Substitutions in an antibody Fv modelled against a DUF3368 domain-containing protein

The target is a DUF3368 domain-containing protein from Acidobacteriota: MTVVADSSPLIILAKLGCFDLLNKLYPHLYISAEVHREVVIAGAGLPGASEVAKSQWIEVKHLLHPGDLPAVQQKFGLGVGELSTILLGKELKADAVLLDDYHARKLAKEENLRVRGSIGLLEAFYRRGYLSDLRGVFQQLISHNVYIDRRLLNRRLLALGITPL

The starting Fv, with VH and VL each numbered sequentially: VH: QVQLQQSGAEVKKPGSSVKVSCKASGGSLNGPGTSWVRQAPGQGLEWMGGIITRYGATNYAQKFQGRVTITADESTSTAYMELSSLRSEDTAVYYCAQRPETNPALDYWGKGTLVTVSS VL: SYVLTQPPSASGTPGQRVAISCSGSNSNIGSHPVHWYQQLPGAAPKLLIYSNDERASGVPDRFSGSNSGTSASLAISRLQSEDEADYYCAAWDRSLNGWVFGGGTKVTVL

Here is the predicted structure of the unmutated complex.
């Protein structure tokens, strides 16, 4: 199973104390060199940096076609982290890409990539029994000023029989 | 194996335009990018620009910016290069070349299209 | 003229080793892999070596590539008469945002 992650899901899971649960769901994870730079180098001392840097189950990959980034970025106006995740996903024929940005997710779906976001990952952890307090984690998610629609979270909680926020 | 079939030789007058085609056969639309490279008589290779066919995203060498237009049609697996305002120094063999998904180099080359610009 | 610098010619006798240099800069060879092309008279260029040292499909093992810093080299061991051709190095250049080529080296087999 080949999965490629953008910066946002890694940072969010680190902020929520759920980073290691990602390894339980995915024994191997790939990130682009661009995502590694964003989280580990540029983001040194911030959530996600040490978690990614010490995770031997996360493999850093370089794009085969790095010249594609400028042309595709000019065309779509997305960040290099998101675009490198999508392009690497295509190169590796990934089973999924982990993306939160709406426009990045839309492009990945148009490229026939399966997409999961941070909310979907947290639900997967809960359904697998890796996470016992989904409501509490969703509360933390809102408190960190992450751009998340509270109505979406409540629909997900209600579908699982959990008290809304 | 991928084969690139280019349109036939052309003789053009200065100030006119030429449009050269490059059709891929024996494979898919064929990797993430198609480039155009020209070679004047007795000279080396000169990259003109390229297109990432899937996205229609183009990139042109500065020397040709404003005179070259590269397009592609996924449905026919054909790329096009149009060069306008032709001059005698544009006399060259024009190659299309494709960069496959499996390596970073221009791997598949057409046989070239001779464009002669003379008055 | 050409962004990458190659000697204009090289020669050897059958069985010898011939090496072709390619000099660039940090914006091309120093940052991106080098590729090598063979061009026989009247033919299109053919990929010979990609990613510094990887042989293209069907290329004999007597062709090898190497790189160091902002320079690269193509070596032809056990030189044969059919190796008489023009040879070009190429790389992506991040400053020009495009492909750059050397001026070519004509290899003559004596």
């Amino acid at each position: 199973m080949t999965v490629v992650a953008d910066s946002s899901p890694l940072i969010i899971l680190a902020k929520l104390g759920c980073f290691d649960l990602l390894n339980k769901l995915y024994p191997h994870l790939y990130i682009s060199a661009e995502v590694h730079r964003e989280v580990v180098i540029a983001g040194a001392g911030l959530p996600g940096a040490s978690e990614v840097a010490k995770s031997q189950w996360i493999e850093v990959k370089h794009l085969l076609h790095p010249g594609d980034l400028p042309a595709v970025q000019q065309k779509f106006g997305l960040g290099v982290g998101e675009l490198s995740t999508i392009l690497l996903g295509k190169e590796l024929k990934a089973d999924a890409v982990l993306l939160d940005d709406y426009h990045a997710r839309k492009l990945a779906k148009e490229e026939n990539l399966r997409v999961r976001g941070s909310i979907g990952l947290l639900e997967a952890f809960y359904r697998r029994g890796y996470l016992s307090d989904l409501r509490g984690v969703f509360q933390q998610l809102i408190s960190h000023n992450v751009y998340i629609d509270r109505r979406l979270l409540n629909r997900r909680l209600l579908a699982l029989g959990i008290t809304p926020l | 194996q991928v084969q690139l079939q280019q349109s036939g030789a052309e003789v053009k007058k200065p100030g006119s335009s030429v449009k050269v085609s490059c059709k891929a056969s024996g494979g898919s639309l064929n990797g993430p990018g198609t480039s155009w490279v020209r070679q004047a008589p007795g000279q080396g290779l000169e990259w003109m620009g390229g297109i990432i066919t899937r996205y229609g995203a183009t990139n042109y060498a500065q020397k040709f910016q404003g005179r070259v237009t590269i397009t592609a049609d996924e449905s026919t697996s054909t790329a096009y290069m149009e060069l306008s305002s032709l001059r005698s120094e544009d006399t060259a063999v024009y190659y299309c070349a494709q960069r496959p998904e499996t390596n970073p180099a221009l791997d598949y080359w057409g046989k070239g299209t001779l464009v002669t610009v003379s008055s | 003229s050409y962004v990458l610098t190659q000697p204009p010619s090289a020669s050897g006798t059958p069985g010898q080793r011939v090496a072709i240099s390619c000099s660039g800069s940090n914006s091309n060879i120093g940052s991106h892999p080098v590729h090598w092309y063979q061009q026989l008279p009247g033919a299109a260029p053919k990929l010979l070596i990609y990613s510094n040292d990887e042989r293209a499909s069907g290329v004999p093992d007597r062709f090898s590539g190497s790189n160091s810093g902002t320079s690269a080299s193509l070596a032809i061991s056990r030189l044969q008469s059919e190796d008489e051709a023009d040879y070009y190095c190429a790389a992506w250049d991040r400053s020009l945002n495009g492909w750059v080529f050397g001026g070519g080296t004509k290899v003559t087999v004596l």

All structures and changes in binding described here come from prediction, and none has been measured.

Trial 1. The substitutions are VH T102V in CDR-H3 and VL P33Y in CDR-L1. VH Thr102 only grazes target Leu64, and VL Pro33 has no consistent contact. The variant underperforms the starting design in silico and is not kept. It cannot be placed reliably on the target, so there are no new contacts to explain the result or to single out either substitution.

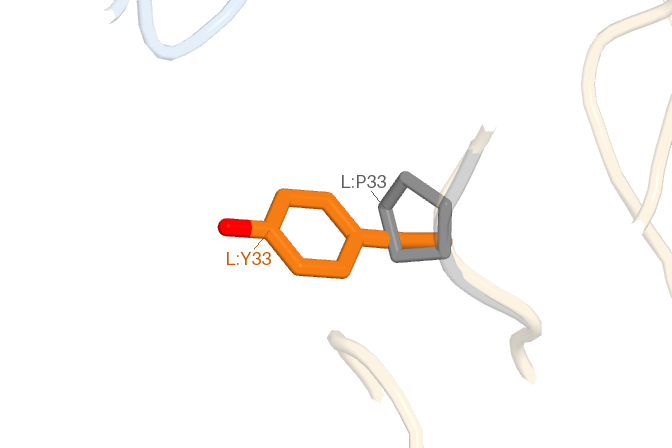
VL P33Y, with the old side chain in gray and the new in orange; target residues are blue in these close-ups, but none is near enough to appear here. Dashes in these pictures mark polar contacts in a single prediction; a bond that most other predictions lack is treated as absent in the text.

Trial 2. VL P33Y is now paired with VH P32G in CDR-H1. Neither proline makes a lasting contact with the target. The pair is expected to enhance affinity greatly and becomes the working design. VL Tyr33 brushes target Leu64, VH Gly32 stays free of the target, and VH Pro100 loses its backbone hydrogen bond to target His65. These small shifts hardly explain so large a gain. Proline restricts the backbone, so removing it may let the loops settle more favorably, although the credit cannot be divided.

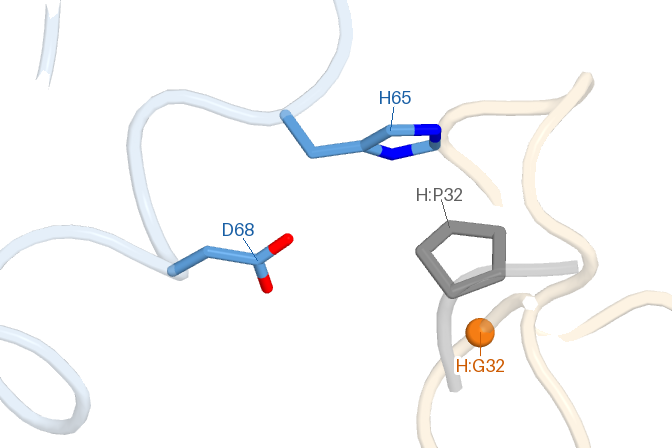
VH P32G, with target His65 and Asp68.

Trial 3. VH I52Y in CDR-H2 is combined with VH E101Y in CDR-H3. Ile52 rests against target Asp68, in a helix, while the backbone of Glu101 hydrogen-bonds to target His65, in the preceding loop. This is predicted to be highly deleterious, and the working design stands. No dependable binding mode emerges. An aromatic ring may be too broad for the space that isoleucine fills, or it may disturb CDR-H3.

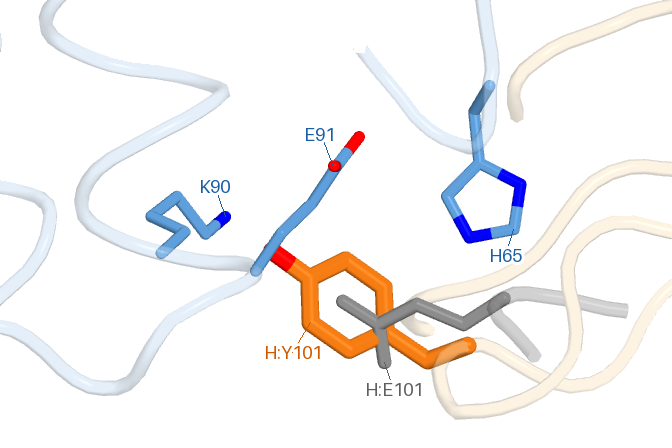
VH E101Y, with target His65, Lys90 and Glu91.

Trial 4. VH E101Y comes with VH R54Y in CDR-H2. Besides the Glu101 bond to target His65, this involves Arg54, which lies against target Glu111 and forms a salt bridge with it, while sitting near the like charge of target Lys90. The variant is a much poorer predicted binder and is dropped, with no credible placement on the target. Tyrosine would remove the repulsion but also the salt bridge, which may matter more. However, E101Y is shared with trial 3 and could account for both results.

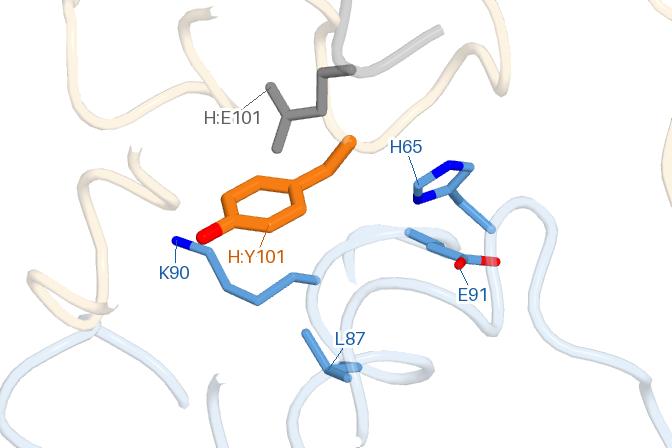
VH E101Y, with target His65, Leu87, Lys90 and Glu91.

Trial 5. Two CDR-H3 charges change, through VH E101K and VH N103E. Both original residues hydrogen-bond to target His65 through their backbones. The pair is predicted to be beneficial and joins the working design. Neither new residue holds a stable contact, but the surroundings rearrange. The backbone of VH Pro104 now bonds to target His65, that of VL Ser31 to target His62, and VH Asn59 reaches the backbone of target Gly67. VH Arg54 is no longer close to target Lys90, though VH Tyr55 loses a hydrogen bond to that lysine and VL Asn97 leaves target Pro70. The benefit therefore seems indirect, perhaps from a reseating of the Fv.

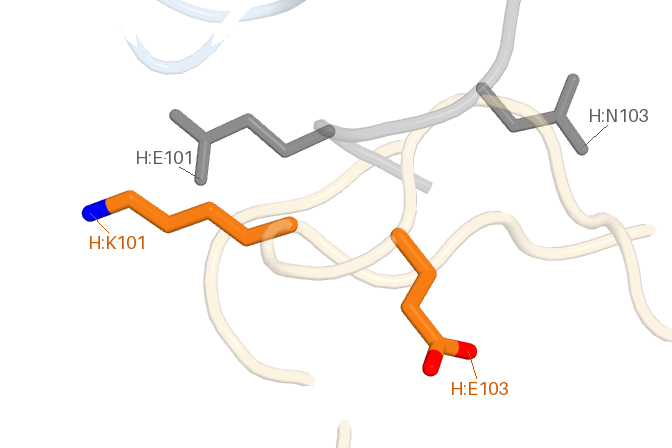
VH E101K and VH N103E, with no target residue close enough to be drawn.

Trial 6. VH T102V is tested with VL H32Y in CDR-L1. In the working design, the backbone of VH Thr102 bonds to target Lys93, and VL His32 leans on target Pro66. The combination is predicted to be severely damaging and is set aside. The modelled complex is too uncertain to show new contacts. Valine resembles threonine in shape and can offer the same backbone bond, so the larger ring beside target Pro66 is the likelier cause, though this is not isolated.

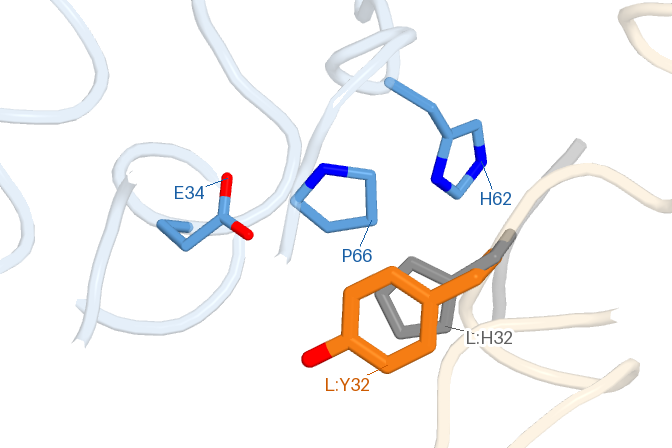
VL H32Y, with target Glu34, His62 and Pro66.

Trial 7. VL S31L and VL Y33H both alter CDR-L1. Ser31 makes a backbone hydrogen bond to target His62, and Tyr33 now lies along the target loop at His62, Leu63 and Leu64. The substitutions are expected to reduce affinity sharply, so neither is retained. The Fv finds no convincing position. Histidine is smaller and more polar than tyrosine and may cover the leucines less well, although an effect of VL Leu31 cannot be excluded.

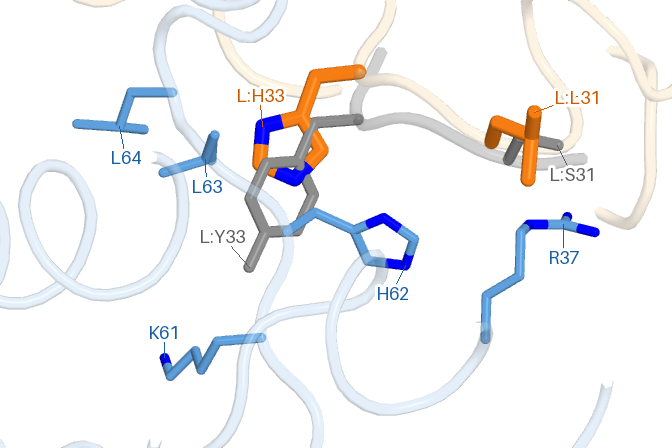
VL Y33H and VL S31L, with target Arg37, Lys61, His62, Leu63 and Leu64.

Trial 8. VL S31Y is paired with VL W99Y in CDR-L3. Ser31 supplies the backbone bond to target His62, and Trp99 sits against target Pro66. The result is predicted to be neutral, and the working design is unchanged. Tyr31 keeps the bond and Tyr99 keeps the proline contact, while VL Arg94 is no longer near the like charge of target Arg37. A backbone bond can survive a change of side chain, and either aromatic ring can lie against proline, which probably explains the tolerance. It also argues against bulk at VL 31 as the problem in trial 7.

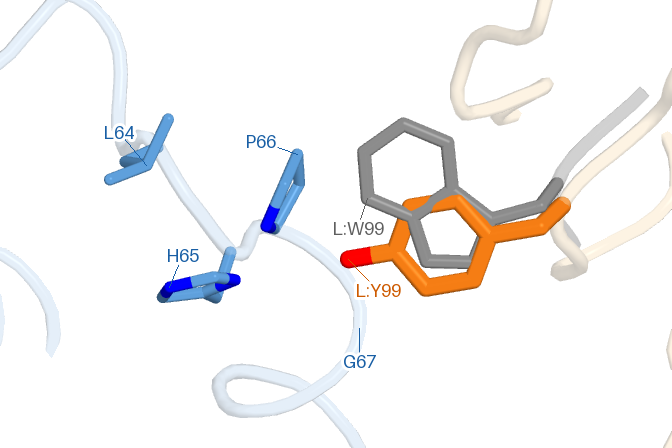
VL W99Y, with target Leu64, His65, Pro66 and Gly67.

Trial 9. The substitutions are VH N59R in CDR-H2 and VL Y33F. VH Asn59 hydrogen-bonds to the backbone of target Gly67, and VL Tyr33 covers target His62 to Leu64. The variant underperforms by a wide margin in silico and is discarded. Its placement is unreliable. Phenylalanine lacks only the hydroxyl, for which no hydrogen bond to the target is seen, so suspicion falls more on a long, charged arginine crowding the start of the target helix. Either substitution could still be responsible.

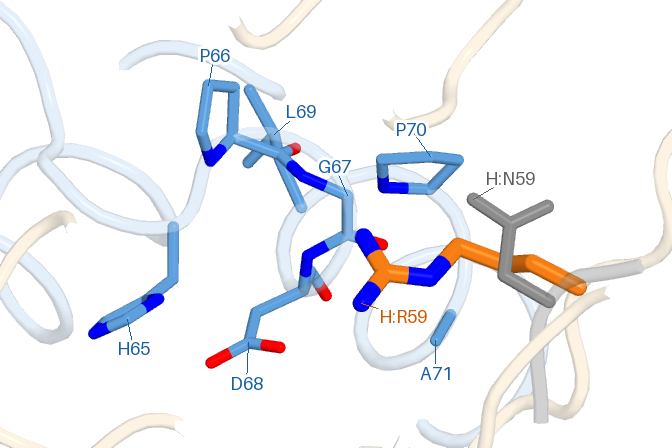
VH N59R, with the target stretch from His65 to Ala71, including Gly67.

Trial 10. VH I52F is combined with VH T102L. Ile52 contacts target Asp68, and the Thr102 backbone bonds to target Lys93. This is a far poorer predicted binder and is not carried forward. No trustworthy complex is obtained. As in trial 3, a ring at VH 52 accompanies a large loss, which suggests limited room there, though each case includes a second substitution.

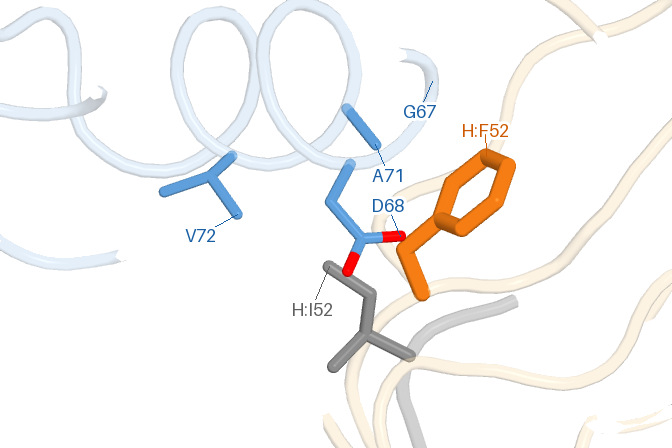
VH I52F, with target Gly67, Asp68, Ala71 and Val72.

Trial 11. VH A57F in CDR-H2 comes with VL W92M in CDR-L3. VH Ala57 meets target Ala71, and VL Trp92 lies over target Pro66 and Gly67. The pair is predicted to be strongly deleterious and is rejected, with the binding mode left unresolved. Contact between alanines implies a close approach that phenylalanine could obstruct. Flexible methionine, meanwhile, lacks the flat face that tryptophan presents to the backbone exposed at glycine.

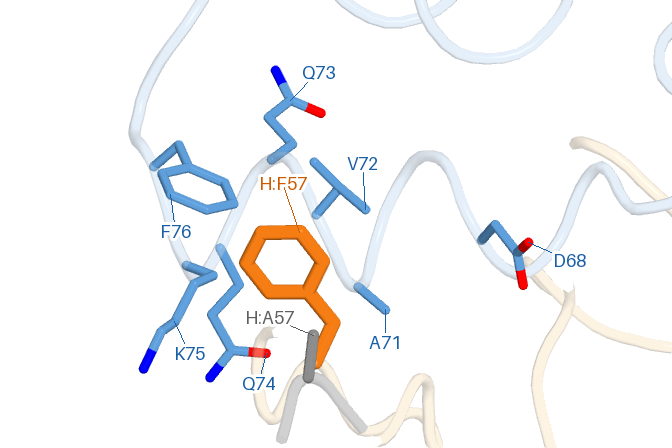
VH A57F, with target Asp68 and the stretch from Ala71 to Phe76.

Trial 12. VH Y55S in CDR-H2 and VL Y33S each exchange tyrosine for serine. VH Tyr55 nestles among target Val72, Phe76 and Glu111, hydrogen-bonds to Glu111, and makes a backbone bond to target Lys75. VL Tyr33 spans target His62 to Leu64. The exchange is expected to reduce affinity greatly and is not adopted. The Fv no longer docks with any certainty. Serine keeps a hydroxyl but has neither the reach nor the surface of the ring, so both patches probably lose their cover.

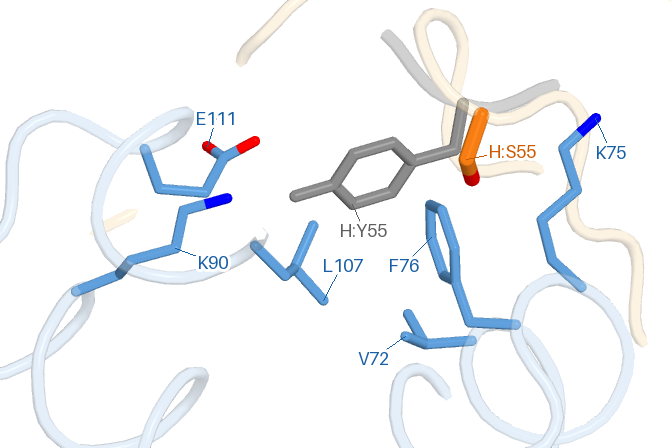
VH Y55S, with target Val72, Lys75, Phe76, Lys90, Leu107 and Glu111.

Trial 13. VH T34I in CDR-H1 is paired with VL R94Y in CDR-L3. VH Thr34 has no regular target contact, and VL Arg94 sits near the positive charge of target Arg37. The pair is predicted to be very damaging, and the working design stays. VH Ile34 remains out of contact, and VL Tyr94 just skims target Glu34 and His62. VH Pro104 gains contact with target Leu64, but VL Tyr33 loses target Leu63, and VH Arg54 is again near target Lys90. These shifts explain the size of the loss poorly, but they show that removing an apparent repulsion does not guarantee a predicted gain.

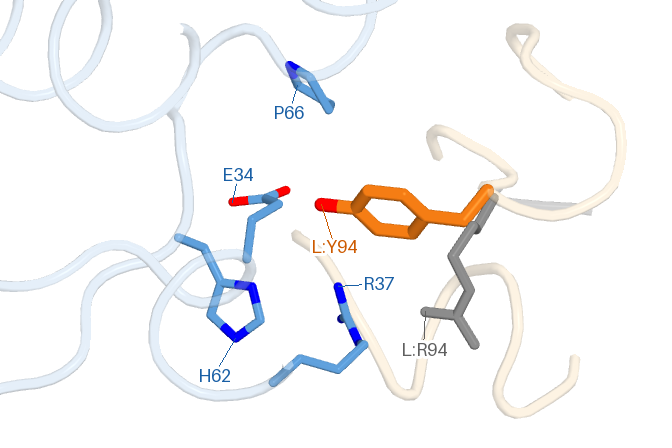
VL R94Y, with target Glu34, Arg37, His62 and Pro66.

Trial 14. VH G31S in CDR-H1 accompanies VH T102V. Gly31 does not engage the target, and Thr102 makes its backbone bond to target Lys93. The variant outperforms the working design in silico and replaces it. VH Ser31 makes no persistent contact, and Val102 preserves the bond. VH Glu103 gains a salt bridge to target Lys93 and VH Tyr55 now lies against target Lys75, while VH Asn59 loses its bond to target Gly67. Small loop adjustments may allow the new contacts, though neither substitution can be credited alone. T102V also appears in the losses of trials 1 and 6, so its partners and background seem to matter.

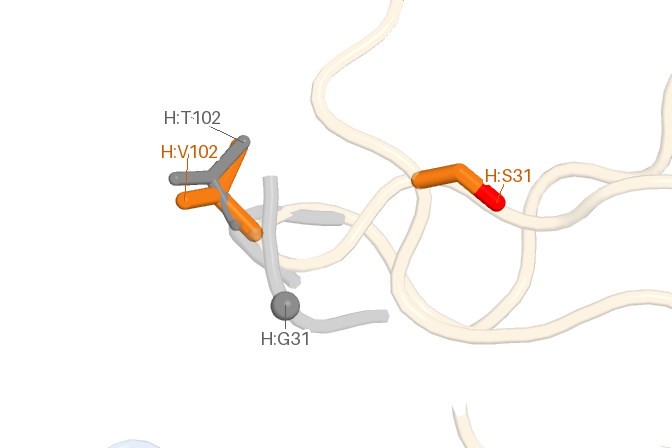
VH T102V and VH G31S, with no target residue near enough to be drawn.

The design from trial 14 is the best overall, carrying VH G31S, P32G, E101K, T102V and N103E, and VL P33Y. It is a far better predicted binder than the start, with moderate confidence in the modelled interface.

Its sequence is: VH: QVQLQQSGAEVKKPGSSVKVSCKASGGSLNSGGTSWVRQAPGQGLEWMGGIITRYGATNYAQKFQGRVTITADESTSTAYMELSSLRSEDTAVYYCAQRPKVEPALDYWGKGTLVTVSS VL: SYVLTQPPSASGTPGQRVAISCSGSNSNIGSHYVHWYQQLPGAAPKLLIYSNDERASGVPDRFSGSNSGTSASLAISRLQSEDEADYYCAAWDRSLNGWVFGGGTKVTVL

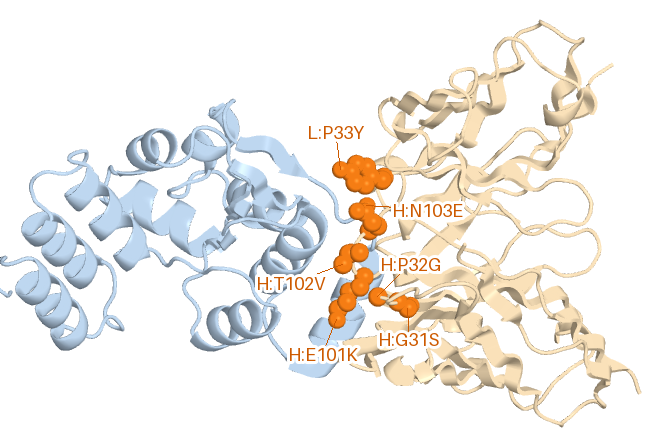
The final complex, with the target in pale blue, the Fv in pale orange and the side chains that differ from the start as orange spheres.

For this target, the predictions favor aromatic cover along the stretch from His62 to Gly67. That means tyrosine at VL 33 against the loop, histidine at VL 32 and tryptophan at VL 92 around target Pro66, and tryptophan or tyrosine at VL 99. On the VH side, they favor Tyr55 among target Val72, Lys75, Phe76 and Glu111, with the compact Ile52 and Ala57 against target Asp68 and Ala71.

The favored charge pairs are VH Arg54 with target Glu111, VH Arg99 with target Asp68, and VH Glu103 with target Lys93. VH Arg99 also contacts target His65, but is never varied. Backbone bonds from VL 31, VH 102 and VH 104 complete the interface, and the first two survive some changes of side chain.

The predictions argue against rings at VH 52, 57 or 101, arginine at VH 59, the loss of VH Arg54, and shrinking VH Tyr55, VL Tyr33 or VL Trp92. Since every trial changes two residues, these cautions apply most firmly to the combinations tested. Loop positions with little direct contact also deserve attention, because each predicted gain involves at least one of them.